Biochemist: The target is a thioesterase from Gammaproteobacteria, with this sequence: MVDLIALQALYDAEISLVEPMQLKVVSFVDDSLTVRAPLECNKNHHGTAFGGSLYCGLLLAGWGHVHLLLEEAGLKADIVVSKAEIKYRLPVAQDFEAYTVAPKAEFKQRFLEGVGKKGRGKLELTSRVDVDGKQAAALKVQFTVY

The starting design is a 64-residue minibinder: NNGEGDSEEVKELKKLLRKMMEEYAKKNGISVDKLKFQLQIDDVDDLDEEEVKKDIEILKKLMQ

A model of the two together, with the target as the first chain:
């Protein structure tokens, strides 16, 4: 059973940018974590979402997802980003949600086995922000866990 | 690891694993390196017999 209130508290306590972004955990359903941020405190001069805020939201969705996988498995480890690739496709002129794409079960299981047996693991997650059903931004992040 | 005298059976299993990885990666539009990342494989030559067999079974499930 996943505790989203605890994840929000962890974000608030450990990630300094969460508060000024007003980043909120929304849901963890079907192995997909969704976080949300309002446009108002995350916009640029042009009235759309600042690319840095989109990146941070997308990254924290992935980071939070890895954290939840470790918590569910009863594992403690540090989560480090080793590589990230973002694509910006559409402007975001609204409050936005970033959600992770569910990883393949086989890759997730190998990741958790690596962390549990060898004290390390690697997992790539994709997270997305959509506008009107279209991909506005997407992030692929390679996480290394120690 | 490589050069340490894998049995002929293990050599054939590693050859099969490499072929399956290439087939999966091609069909799914990813690089073999990204597949290795997801399978926690640094180098196929460094896998022992148990690890090679396990990875073959995982790829069989992924390719269904």
């Amino acid at each position: 059973m996943v505790d989203l209130i605890a994840l929000q508290a962890l974000y608030d306590a450990e990630i300094s940018l969460v508060e000024p972004m007003q980043l909120k955990v929304v849901s963890f359903v079907d192995d997909s974590l969704t976080v949300r941020a309002p446009l108002e405190c995350n916009k640029n001069h042009h009235g759309t979402a600042f690319g840095g805020s989109l990146y941070c939201g997308l990254l924290l969705a992935g980071w939070g997802h890895v954290h939840l996988l470790l918590e569910e498995a009863g594992l403690k480890a540090d989560i480090v980003v080793s590589k990230a690739e973002i694509k910006y496709r559409l402007p975001v002129a609204q409050d936005f949600e970033a959600y992770t794409v569910a990883p393949k079960a086989e890759f997730k299981q190998r990741f958790l086995e690596g962390v549990g047996k060898k004290g390390r693991g690697k997992l790539e997650l994709t997270s997305r922000v959509d506008v009107d059903g279209k991909q506005a931004a997407a992030l692929k992040v390679q996480f290394t866990v120690y | 690891n490589n050069g340490e005298g894998d049995s002929e059976e293990v050599k054939e299993l590693k050859k099969l694993l490499r072929k399956m990885m290439e087939e999966y990666a091609k069909k799914n539009g990813i690089s073999v390196d990204k597949l290795k990342f997801q399978l926690q494989i640094d180098d196929v030559d460094d896998l022992d017999e148990e690890e090679v067999k396990k990875d073959i079974e995982i790829l069989k499930k992924l390719m269904q």

Where do they meet?

Structural biologist: On a target helix carrying E106, F107, R110, E113 and K117, and the neighbouring strands with K122, L123, E124 and Q142. The binder uses its second and third helices and the loop between them. All structures and binding outcomes here are computed, and none has been measured.

Biochemist: Do the binder swaps F37S and L62H weaken or strengthen its grip?

Structural biologist: F37, in helix 2, lies against the target's K122, L123, E124 and Q142, and L62, in helix 3, against E106 and F107. The predicted grip weakens, and the mutant has no reliable placement. Both swaps replace nonpolar packing with a polar group, so either could be responsible.

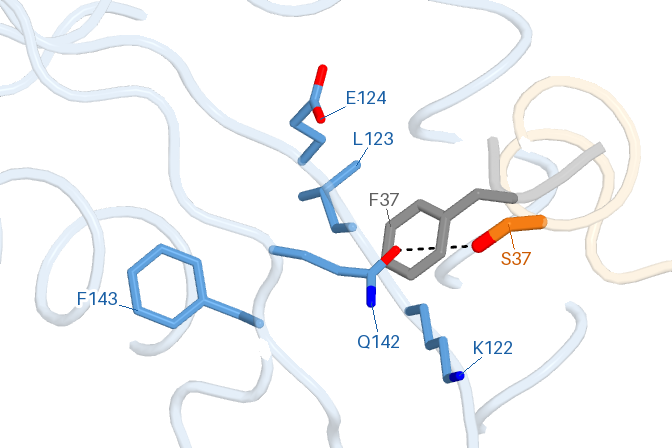
F37S beside target K122, L123, E124 and Q142, with the old side chain gray, the new one orange and target residues blue. Each close-up shows one of several predicted models, with close polar atoms joined by dashes; the description keeps to bonds found in a majority of the models.

Biochemist: Does F37D with Q38G compromise recognition?

Structural biologist: Next to F37, the binder's Q38 touches target F107 and E124 and hydrogen-bonds to the E124 backbone. Predicted recognition is badly compromised, with no dependable pose. Aspartate probably suffers near E124, and glycine may loosen the helix.

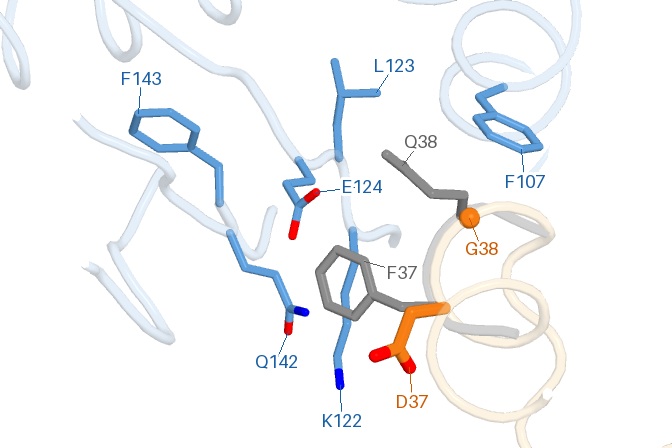
F37D and Q38G with target F107, K122, L123, E124 and Q142.

Biochemist: Is the Q38F, E51D mutant a stronger or weaker binder than the parent sequence?

Structural biologist: Q38 has those same contacts, and E51, in helix 3, forms a salt bridge with target K118. It is predicted to be stronger and becomes the parent sequence. F38 keeps only the F107 contact, while D51 pairs with R110 instead. The binder's Q40 gains packing on F111 but loses it on K122, and the L39–R110 backbone hydrogen bond and D42–K122 salt bridge go. Aromatic packing or the new charge pair could explain the gain.

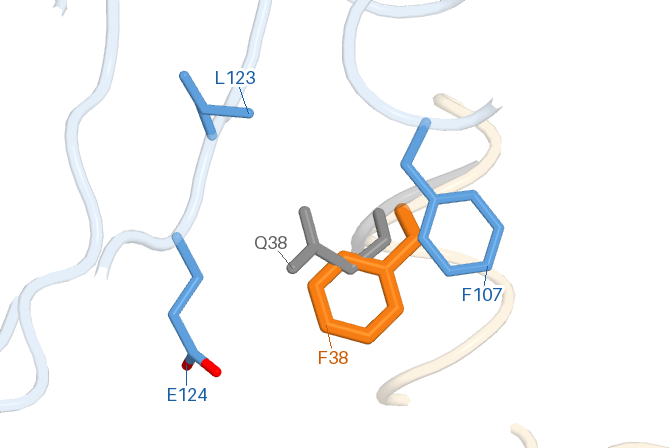
Q38F with target F107, L123 and E124.

Biochemist: Should I expect L35Y with F37L to boost binding?

Structural biologist: L35, in helix 2, rests on target F107, and F37 covers the strand patch. No, expect a steep decline, and the modelled placement is uncertain. Leucine may cover the patch less well than a flat ring, or tyrosine may crowd F107.

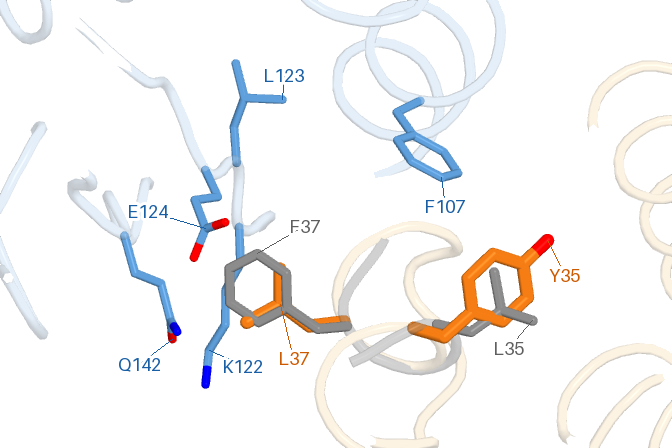
L35Y and F37L with target F107, K122, L123, E124 and Q142.

Biochemist: Would ordering F38D with Q40N give me a better binder?

Structural biologist: F38 touches target F107. Q40, in the loop, contacts R110 and F111 and hydrogen-bonds to the K122 backbone. Yes, a better binder by prediction, and both swaps carry forward. D38 still touches F107, so that contact needs no ring. N40 keeps the hydrogen bond and now packs against K122. L39 regains its bond to R110, although the binder's K54 also nears that positive residue. The shorter amide may seat the loop better.

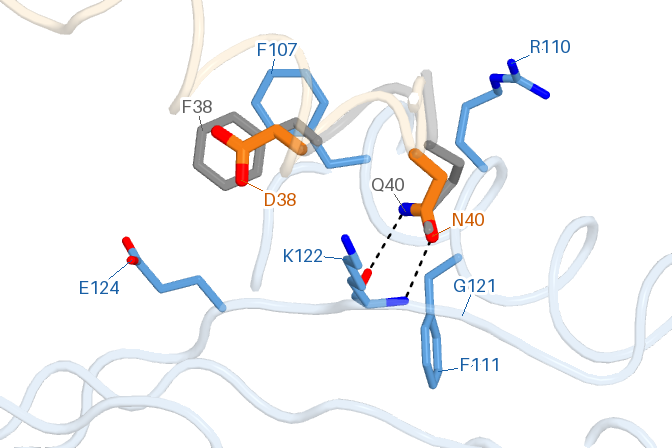
F38D and Q40N with target F107, R110, F111, K122 and E124.

Biochemist: What do N40F and K54T do to the grip?

Structural biologist: N40 holds target K122, while K54, in helix 3, pairs with E113 near the like charges of R110 and K117. The computed grip weakens sharply, without a trustworthy pose. Phenylalanine's side chain cannot hydrogen-bond, and threonine gives up the salt bridge, so both are suspects.

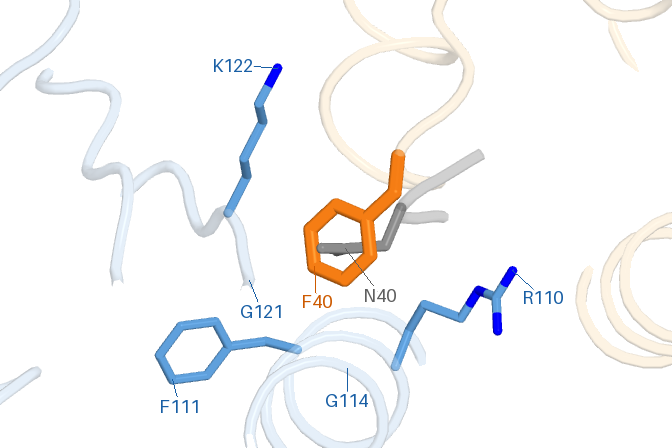
N40F with target R110, F111, G121 and K122.

Biochemist: Is recognition compromised by D42Y with L62R?

Structural biologist: D42, in the loop, only grazes target K122 in this parent sequence, and L62 sits on E106 and F107. Yes, severely in the prediction, which finds no convincing arrangement. Both swaps make the binder more positive, probably unwelcome at a site rich in lysine and arginine.

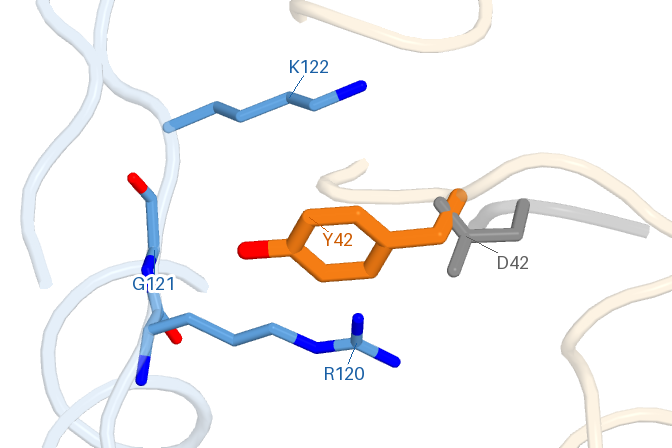
D42Y with target R120, G121 and K122.

Biochemist: Is L35V with D45N stronger or weaker than the parent sequence?

Structural biologist: L35 leans on target F107, while the loop residue D45 has no consistent partner. Stronger, as modelled, so this is the new parent sequence. Neither new residue keeps a steady hold on the target. Elsewhere, N40 gains packing on R110, D51 adds a salt bridge to K117 while nearing E113, and L62 loses E106. The contacts give no direct explanation, though the binder may settle differently.

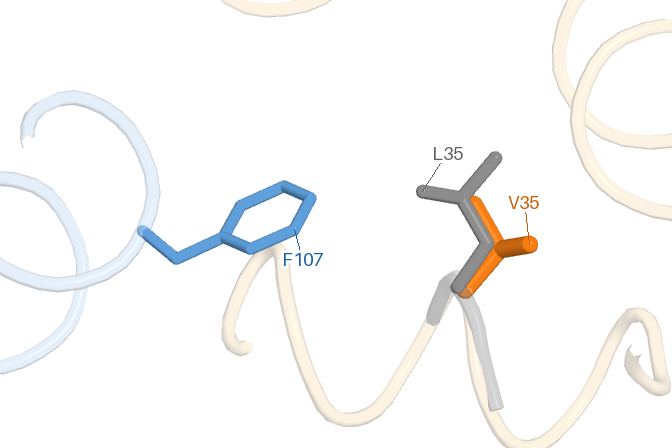
L35V with target F107.

Biochemist: Should I expect a boost from K34L with F37E?

Structural biologist: K34, in helix 2, now forms a salt bridge with target E124, which F37 also touches. No, a large decline is predicted, with no settled pose. The pair removes a positive partner for E124 and puts a negative charge in place of the ring, probably causing repulsion.

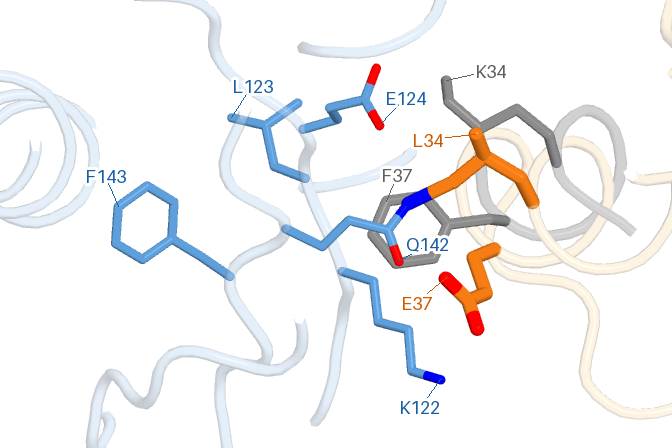
K34L and F37E with target K122, L123, E124 and Q142.

Biochemist: Would D38W with L62N be a better binder to order?

Structural biologist: D38 and L62 both contact target F107. No, the prediction is a much worse binder, whose position is unclear. Tryptophan may be too large even where phenylalanine fits, and asparagine offers F107 little nonpolar surface.

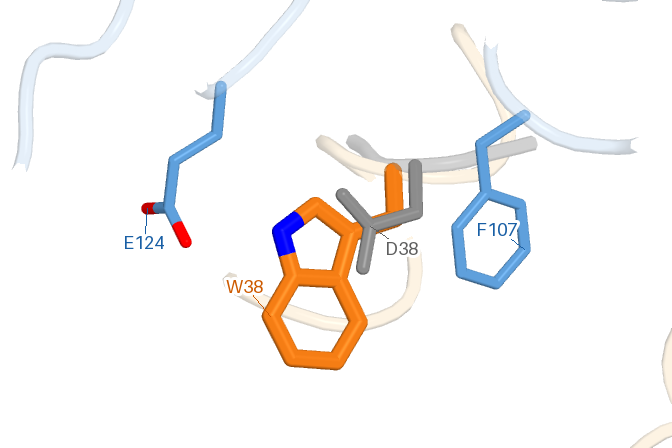
D38W with target F107 and E124.

Biochemist: Do D51Q and L62I tighten or loosen the grip?

Structural biologist: D51 bridges to target R110 and K117, close to E113, and L62 touches F107. They loosen it greatly in the prediction. Q51 merely rests against R110, and N40 loses its packing there. I62 reaches K104, E106 and F107, so touching more residues is no guarantee. The lost salt bridges are a plausible cause, though isoleucine's branching could also matter.

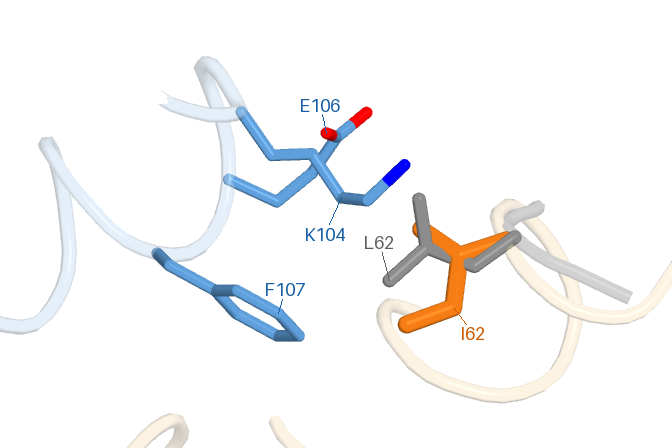
L62I with target K104, E106 and F107.

Biochemist: Does F37N with D51N compromise recognition?

Structural biologist: F37 spans the target's strand patch, and D51 pairs with R110 and K117. Yes, predicted recognition suffers. N37 touches K122 and hydrogen-bonds to Q142, leaving L123 and E124. N51 hydrogen-bonds to R110, and N40 trades its K122 packing for a backbone hydrogen bond with K118. These bonds apparently cannot replace the ring and the charge together.

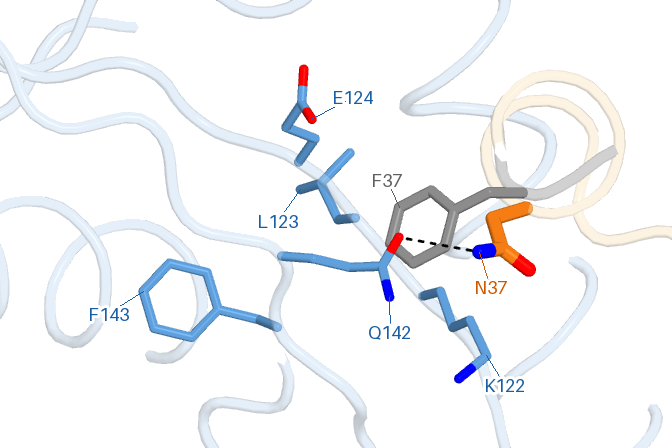
F37N with target K122, L123, E124 and Q142.

Biochemist: Is the loop mutant I41W, D42T a stronger or weaker binder?

Structural biologist: I41 just brushes target R110, and D42 now forms a salt bridge with R120. It is predicted to be far weaker. W41 makes a backbone hydrogen bond to K122, while T42 has no lasting contact. K34 and L62 gain packing on E124 and E106 respectively, and D51 moves off E113. Losing the R120 pairing may outweigh all that, or tryptophan may strain the loop.

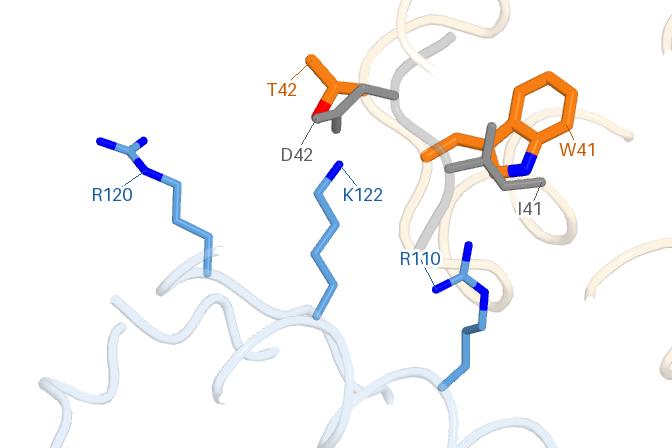
I41W and D42T with target R110, R120 and K122.

Biochemist: Should F37Y with I58R boost binding?

Structural biologist: F37 has its usual strand contacts, and I58, in helix 3, lies against target E106 and R110. No, expect a heavy decline, with no credible modelled pose. Arginine may repel R110, and tyrosine's hydroxyl may not fit the patch.

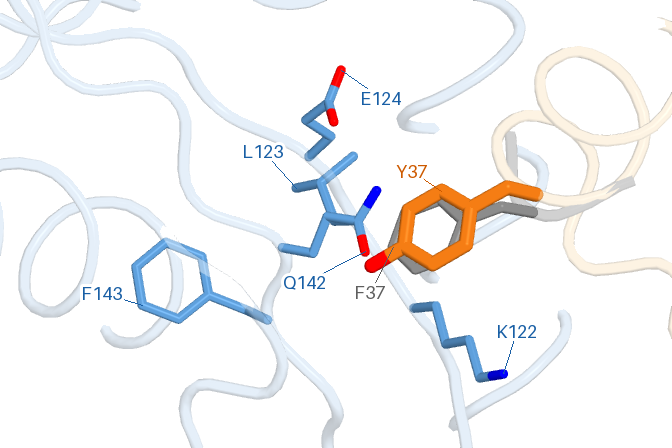
F37Y with target K122, L123, E124 and Q142.

Biochemist: Would ordering L39Y with D51S improve on the parent sequence?

Structural biologist: L39, ending helix 2, touches target F107 and makes a backbone hydrogen bond to R110, where D51 also pairs. No, it is computed to be a far worse binder and cannot be placed reliably. Serine again removes the charge at 51, and tyrosine may crowd F107.

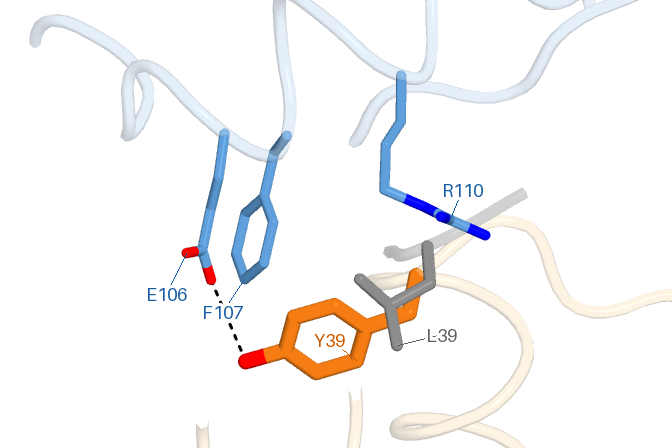
L39Y with target E106, F107 and R110.

Biochemist: Does F37Y with D38K weaken or strengthen the grip?

Structural biologist: F37 sits on the target's strands and D38 on F107. The predicted grip weakens drastically, and the pose is doubtful. Both F37Y mutants fare badly, which casts suspicion on the hydroxyl, but the charge reversal at 38 could also contribute.

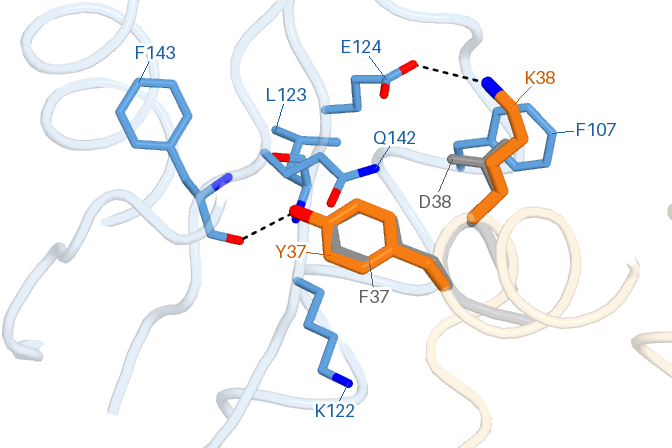
F37Y and D38K with target F107, K122, L123, E124 and Q142.

Biochemist: Which design is best overall?

Structural biologist: The one carrying L35V, Q38D, Q40N, D45N and E51D. It is predicted to bind far better than the start, with a confidently modelled interface: NNGEGDSEEVKELKKLLRKMMEEYAKKNGISVDKVKFDLNIDDVNDLDEEDVKKDIEILKKLMQ

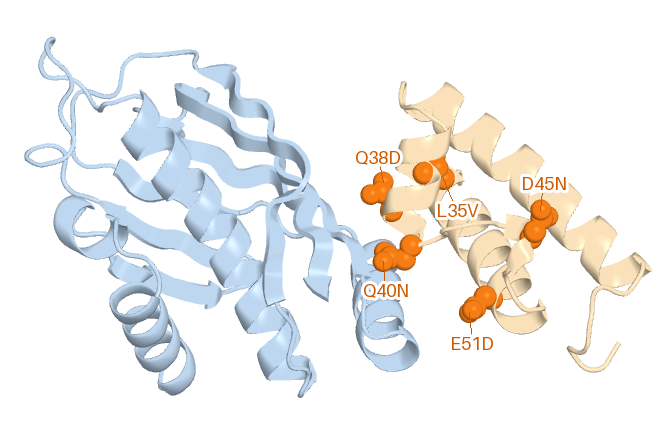
The final complex, with the target pale blue, the binder pale orange and side chains that differ from the start as orange spheres.

Biochemist: So what does this target want from a binder?

Structural biologist: The swaps all come in pairs, so individual effects are inferred. The predictions favor phenylalanine at binder position 37, over the target's strands, since every mutant replacing it fares worse. They favor leucines at 39 and 62 against target F107, which Y24 also touches, and isoleucine at 58 against E106 and R110. Position 38 accepts aspartate or phenylalanine, and 40 suits a small amide that hydrogen-bonds to the K122 backbone.

Around that core, they favor complementary charges: binder D42, D51 and D55 facing target R120, K117 and R110, and binder K34, K54 and K61 facing E124, E113 and E106. They argue against neutralizing 42 or 51, putting polar or charged residues at 37, 58 or 62, and adding bulky rings at 35 or 39 to 42.